# Mutating a minibinder against acetylglutamate kinase

Target, bacterial acetylglutamate kinase: MPTQAPLHAPDNDALEALAREALARIPEPFSTHLKDVVLIVEDFADEETLKLMGFEDPFELTGLYHGRPIGEKSSFDSGGLPDRIHLYRRPLLDEWCDTGVALDDLITHVVVHEVGHHFGLSDDDMHALEDAEHE

Starting binder: DYEMEIRRAPLKNGLTAELIYVRKKNSARILVEIFRGDKAISALRFELSGESNFEKEFIEILEILQ

Here is the predicted structure of the unmutated complex.
């Protein structure tokens, strides 16, 4: 028995577009560090990533910010790989189907929390950023 | 400690289903995506308690989707 009625499924481009919109609304000082971030949409995180993050079930990880610590970004584009935000499509679809939240709200939540964790923000600060996304 | 299986099956009207079955000790879930060609058009989720068998659940879900 399905958890809820079928939903119109997003493709990778739709997920990426929603994530870019969420990133664009993140304010200074974080936006300076986010201008070159690459968005990567994948079906699942690989097993190595899951182990490093402390997850066993691939459905438990919906997104991940990967990049150099903020202190190391003070040198102006000295080279190396750009920061990346991974969106894991199948876990995102699963949570979307399970909770019934609007897809843009789900993607915003994931993006803000991954960025917030990267910059060491508190839960309260991340909630404030997420609220600002909705104006 | 999970088992995962993914299976595709044709549906009526030129659609295709892809079922992702994940089983843990006392529960299972199936995420279903429905495609027209390569384009995903809908998704739905089944949650199962107790013992489950993917072959049985696969058949039952396909009957619902027809």
């Amino acid at each position: 028995m399905p958890t809820q009625a079928p939903l119109h499924a997003p493709d990778n481009d739709a997920l990426e577009a929603l994530a870019r919109e969420a990133l664009a609304r993140i304010p200074e000082p974080f936006s300076t560090h986010l201008k070159d971030v690459v968005l990567i949409v994948e079906d699942f995180a690989d097993e190595e990533t899951l182990k490093l993050m402390g997850f066993e079930d691939p459905f438990e990880l919906t997104g991940l910010y990967h990049g150099r610590p903020i202190g190391e970004k003070s040198s102006f584009d000295s080279g190396g790989l750009p920061d990346r935000i991974h969106l894991y499509r199948r876990p995102l679809l699963d949570e979307w189907c399970d909770t019934g939240v609007a897809l843009d709200d789900l993607i915003t939540h994931v993006v803000v929390h991954e960025v917030g964790h990267h910059f060491g923000l508190s839960d309260d600060d991340m909630h404030a950023l997420e609220d600002a996304e909705h104006e | 400690d999970y088992e995962m299986e993914i299976r595709r099956a044709p549906l009526k009207n030129g659609l295709t289903a892809e079922l992702i079955y994940v089983r843990k000790k006392n529960s299972a879930r199936i995420l279903v995506e429905i495609f027209r060609g390569d384009k995903a058009i809908s998704a739905l989720r089944f949650e199962l308690s107790g013992e489950s068998n993917f072959e049985k659940e696969f058949i039952e879900i396909l009957e619902i989707l027809q």

All structures and binding outcomes here are computational predictions, and none has been measured.

1. Does the binder mutation E33->L improve the fit with the target? No, predicted binding is far worse. On the binder's third strand, E33 forms salt bridges with target R89 and R90 and rests against L93. Leucine cannot pair with either arginine, which probably explains why the variant has no reliable docked position. The starting binder remains the parent sequence.

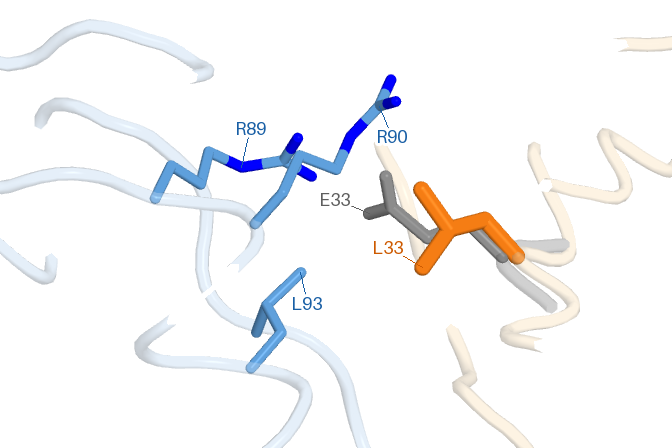
E33->L overlaid on the parent's pose, with the old side chain gray, the new one orange, and target R89, R90 and L93 blue. The close-ups each come from a single predicted structure, whose polar contacts are dashed; some don't hold up in repeat predictions, and the text doesn't count them.

2. Would passing over K24->H with L31->Q mean missing a better binder? No, computed binding falls sharply, and no convincing complex forms. In the parent sequence, K24 pairs with target D57, while L31 lies against target F59, R90 and L93. Either weakening the charge pair or making that greasy contact polar could be responsible.

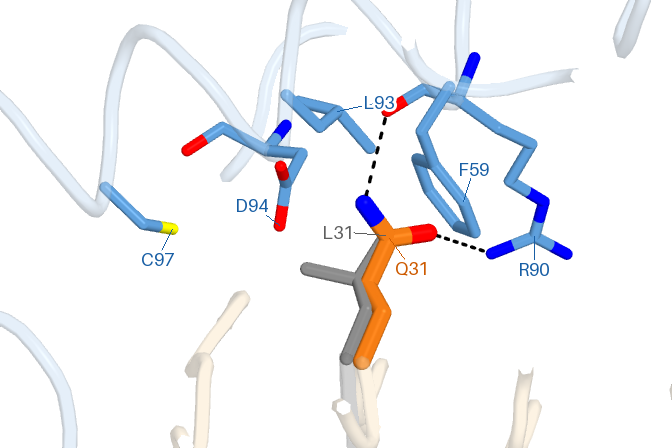
L31->Q beside target F59, R90, L93, D94 and C97.

3. Could V22->L weaken the interaction? Unlikely; it is predicted to strengthen it. From the second strand, valine reaches only target F59, whereas leucine also meets D57 and P58. Binder M4 gains contact with target P58 too. The wider coverage seems to outweigh a lost salt bridge between binder R29 and target D57, and L22 joins the parent sequence.

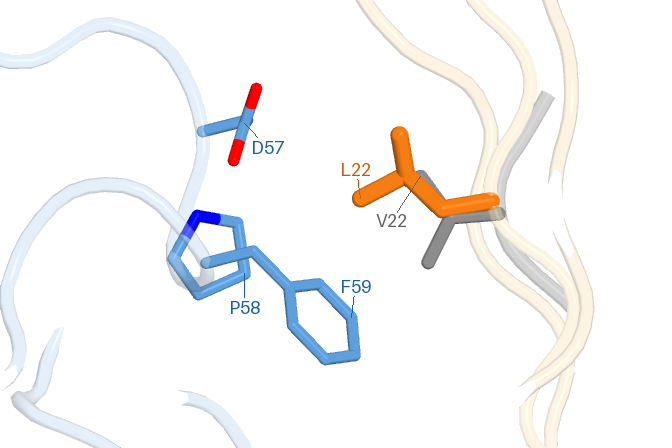
V22->L beside target D57, P58 and F59.

4. Do M4->F and E18->D improve complementarity? Yes, modelled binding improves. On the first strand, phenylalanine keeps methionine's contacts with target F44 and P58 and adds F59, placing a ring in an aromatic patch. On the second, aspartate preserves the salt bridge to target R90 and also nestles against it. Either mutation could supply the gain, and both enter the parent sequence.

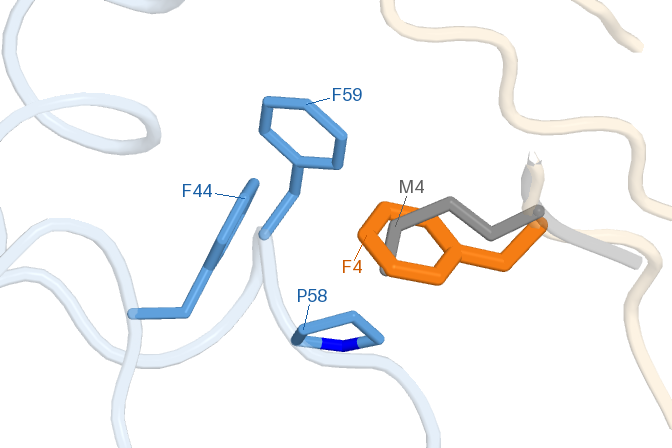
M4->F beside target F44, P58 and F59.

5. Would skipping F4->M with L22->V cost us a better binder? No, predicted binding declines. Methionine still touches target F44, P58 and F59, but valine gives up target D57, and binder I20 loses target F44. This agrees with the advantage of leucine in step 3, although the two reversions cannot be separated here.

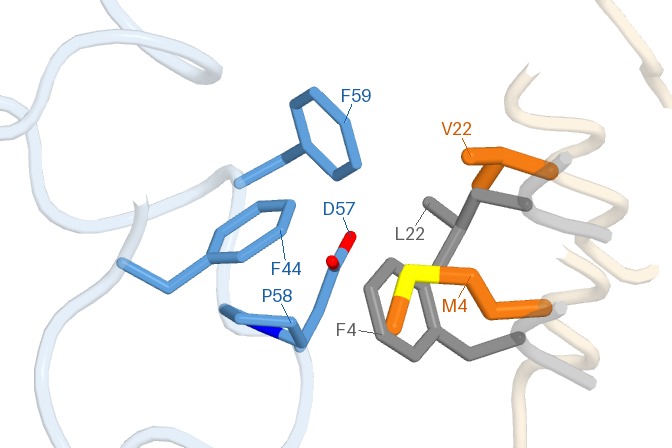
F4->M and L22->V beside target F44, D57, P58 and F59.

6. Could I41->L loosen the binder's hold? Yes, weaker binding is expected. On the fourth strand, I41 makes backbone hydrogen bonds to target H8 and A9. Leucine keeps only the latter, and binder A43 loses its backbone bond to target L7. Isoleucine branches at its beta carbon, a shape that favors strands and may keep this one aligned with the target.

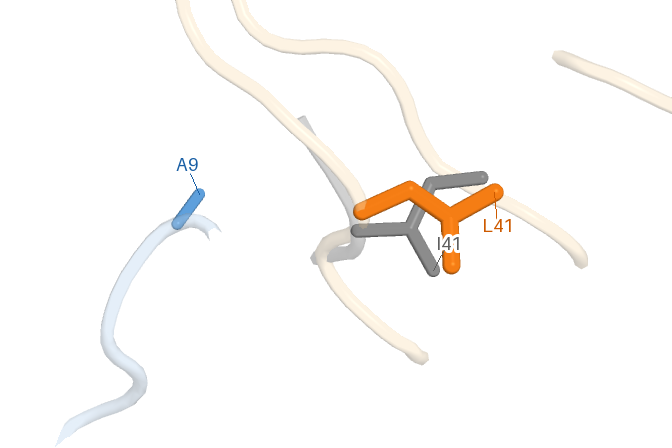
I41->L beside target A9.

7. Do F35->L and R45->E make a better interface? No, computed binding is much worse, with no dependable pose. Binder F35 only grazes target R89 and R90, but R45 lies against target C97 and forms salt bridges with D94 and D98. Glutamate would face two like charges, making it the likelier cause, though this step does not isolate it.

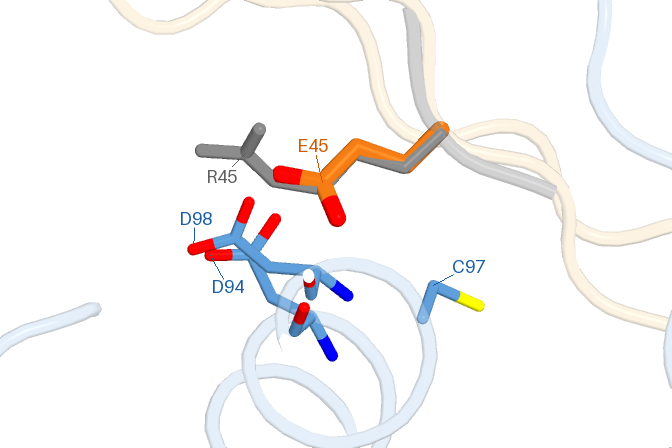
R45->E overlaid on the parent's pose, beside target D94, C97 and D98.

8. If we drop E47->I, do we miss an improvement? No, modelled binding weakens. On the fourth strand, E47 sits near the like charge of target D98. Isoleucine removes that apparent repulsion and touches target T3. Both changes look helpful, so the contacts do not explain the decline.

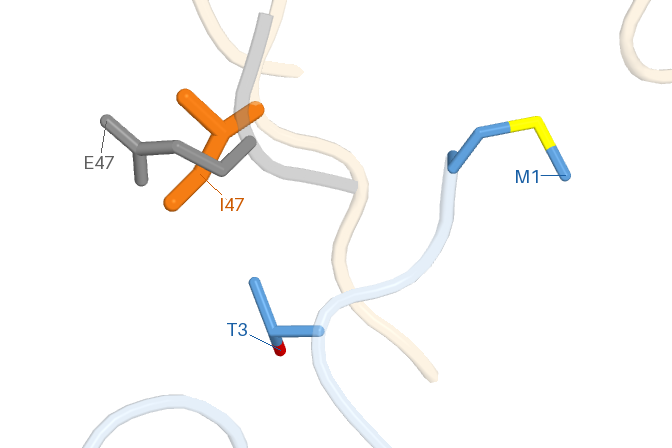
E47->I beside target M1 and T3.

9. Might L22->I weaken binding? Yes, the predicted loss is large. Leucine touches target D57 and F59, while isoleucine reaches only F59. Binder I20, L31 and R45 also lose packing against target F44, R90 and D94, respectively. Since valine also trails leucine here, branching next to the backbone may limit reach and disturb how the sheet sits.

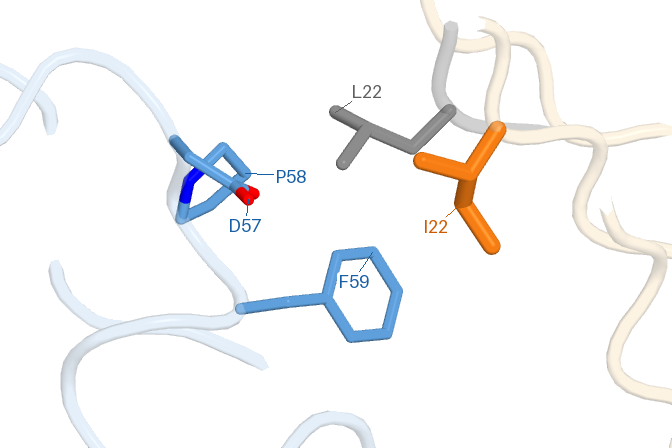
L22->I beside target D57, P58 and F59.

10. Does L44->T improve the fit? No, computed binding is essentially unchanged. On the fourth strand, leucine only brushes target C97, and threonine settles against target P6 instead. The position seems to tolerate a smaller, more polar side chain, but the parent sequence keeps L44.

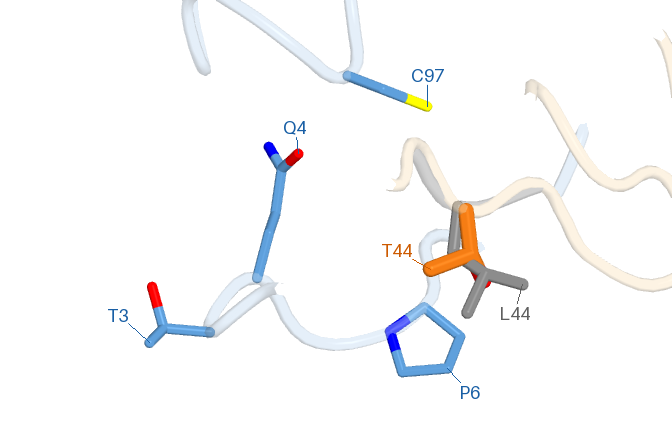
L44->T beside target T3, Q4, P6 and C97.

11. Would leaving out F4->I mean overlooking a better binder? No, predicted binding drops steeply. Phenylalanine spans target F44, P58 and F59, whereas isoleucine holds only F44. Binder K24 also loses a salt bridge to target E60, and new packing by nearby binder residues does not compensate. A beta-branched shape may suit this patch poorly.

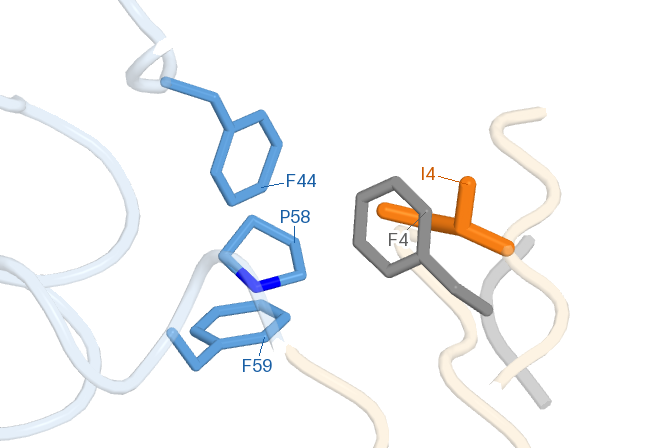
F4->I beside target F44, P58 and F59.

12. Could L31->F with F46->V weaken the interaction? Yes, the modelled interaction is far weaker. Binder F31 adds target F59 to leucine's contacts with R90, L93 and D94. Binder position 46 trades glancing contacts with target M1 and T3 for packing against P2. Meanwhile, binder L22 loses target D57 and F59, and K24 loses its bridge to D57. The new ring may crowd its neighbors, but either mutation could contribute.

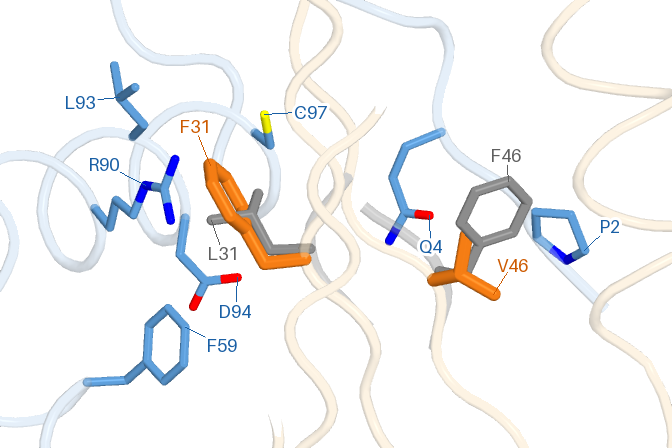
L31->F and F46->V beside target P2, Q4, F59, R90, L93, D94 and C97.

13. Do F4->M and E33->T improve complementarity? No, predicted binding is far poorer, and the binder finds no clear placement. Methionine replaces the ring lying on target F44, P58 and F59, a change that still allows docking in step 5. Suspicion therefore falls on threonine, which, like leucine in step 1, cannot form E33's salt bridges to target R89 and R90.

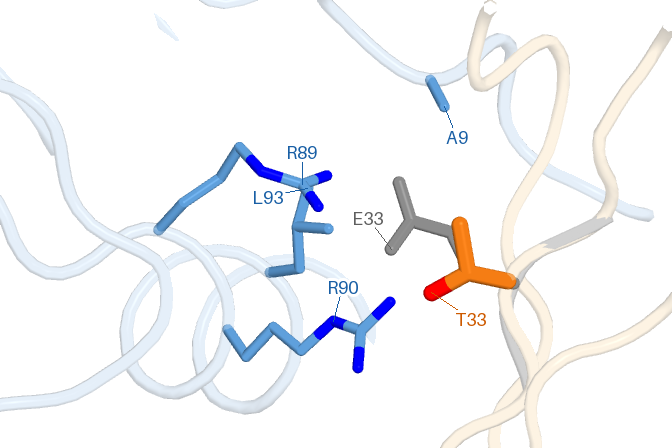
E33->T overlaid on the parent's pose, beside target A9, R89, R90 and L93.

14. Would discarding the binder mutations A9->K and K39->R forfeit a gain? No, computed binding worsens. These positions, on the first and fourth strands, make no consistent contact with the target before or after. Added positive charge or an effect on the binder's fold might matter, but the contacts offer no explanation.

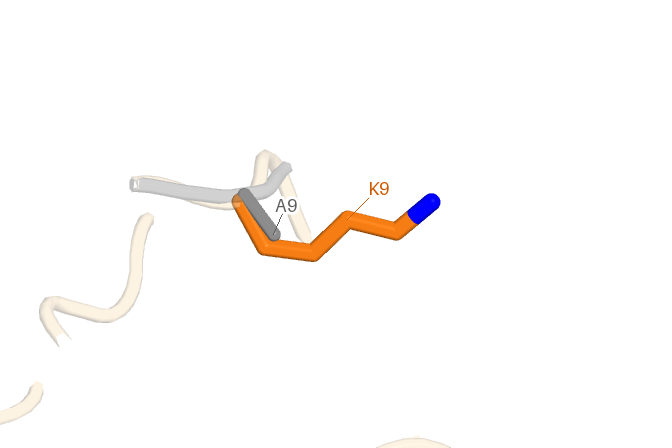
Binder A9->K, with no target residue near enough to be drawn.

15. Could F4->L weaken the complex? Unlikely; binding is expected to stay similar. Leucine only skims target P58 and F59, where phenylalanine covers both and F44. Elsewhere, binder A40 gains contact with target A9, while I41 loses its bond to target H8. Set beside step 11, this suggests that shape matters more here than an aromatic ring. The parent sequence retains F4.

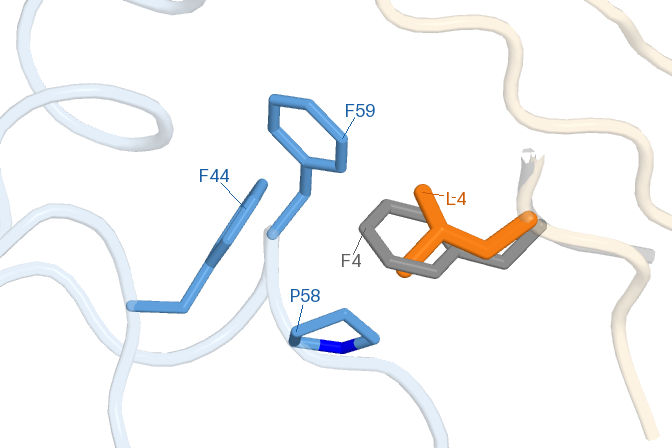
F4->L beside target F44, P58 and F59.

16. Does I41->N give a better match to the target? No, modelled binding deteriorates greatly, leaving no trustworthy pose. Asparagine could in principle make I41's backbone bonds to target H8 and A9, but it is polar and less inclined to form strands. As in step 6, isoleucine may serve to hold the backbone in place.

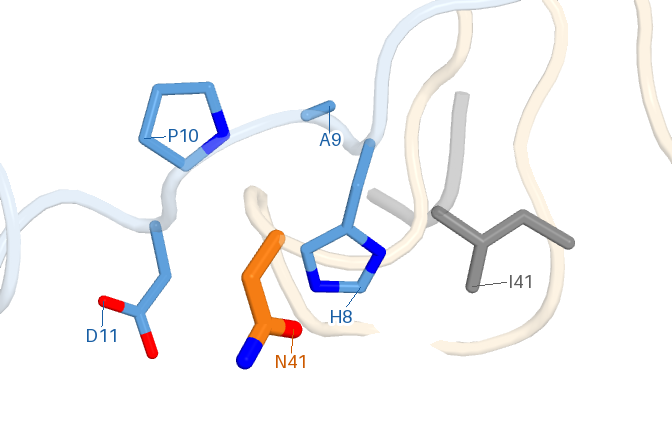
I41->N overlaid on the parent's pose, beside target H8, A9, P10 and D11.

17. Would setting R45->K aside mean missing a stronger binder? No, predicted binding is much weaker. Lysine keeps the contact with target C97 and the salt bridges to D94 and D98. However, backbone bonds from binder I41 to target H8 and from binder A43 to target L7 disappear. Charge alone seems insufficient, and arginine's longer, broader side chain may help position the whole strand.

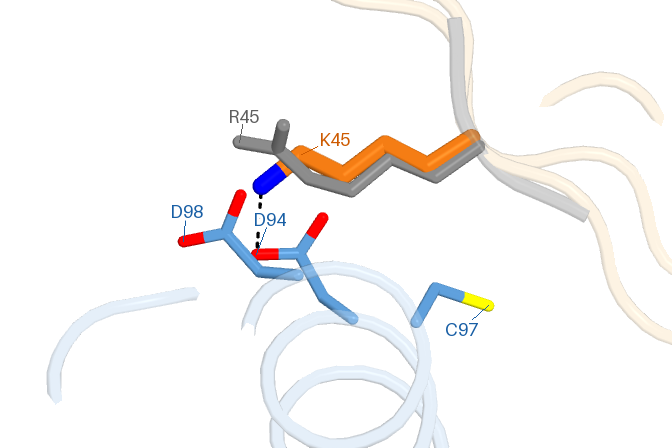
R45->K beside target D94, C97 and D98.

18. Could A43->V weaken the interaction? Unlikely; computed binding improves. On the fourth strand, alanine offers only a backbone hydrogen bond to target L7. Valine keeps it and tucks against target L7, A9, L93, W96 and C97, apparently filling a hydrophobic hollow between the target's N-terminal loop and a helix. V43 joins the parent sequence.

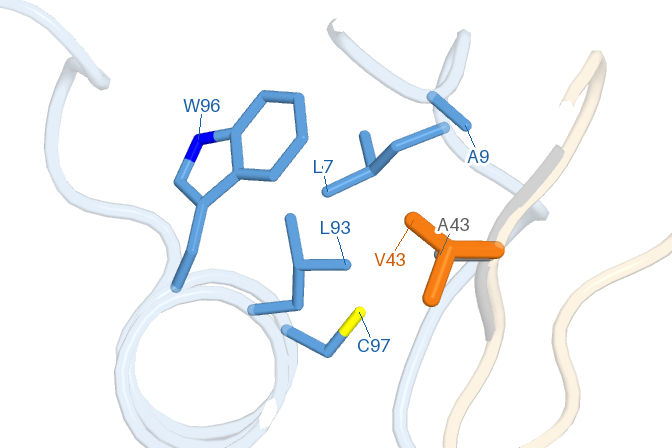
A43->V beside target L7, A9, L93, W96 and C97.

The best design carries M4->F, E18->D, V22->L and A43->V. It has a confidently modelled interface and is predicted to bind far better than the starting binder.

Final binder: DYEFEIRRAPLKNGLTADLIYLRKKNSARILVEIFRGDKAISVLRFELSGESNFEKEFIEILEILQ

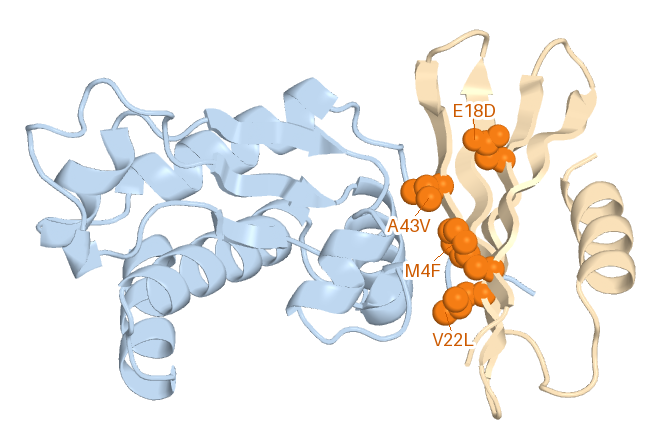
The final complex, with the target pale blue, the binder pale orange, and side chains that differ from the start as orange spheres.

For this target, the predictions favor a sheet that matches the charges along one helix. Binder position 33 needs glutamate facing target R89 and R90, supported by an acidic residue at 18, and position 45 needs arginine facing target D94 and D98. Over the target's F44, P58 and F59 patch, the preferred binder residues are phenylalanine or leucine at 4 and leucine at 22, alongside I20. Along the target's N-terminal loop, they are isoleucine at 41 and valine at 43, which combine backbone pairing with compact hydrophobic packing.

The predictions argue against removing the binder's charge at 33, substituting even lysine at 45, placing beta-branched residues at 4 or 22, and using leucine or asparagine at 41 or isoleucine at 47. Leucine also remains the safer choice at binder position 31, although its replacements appear only alongside other mutations.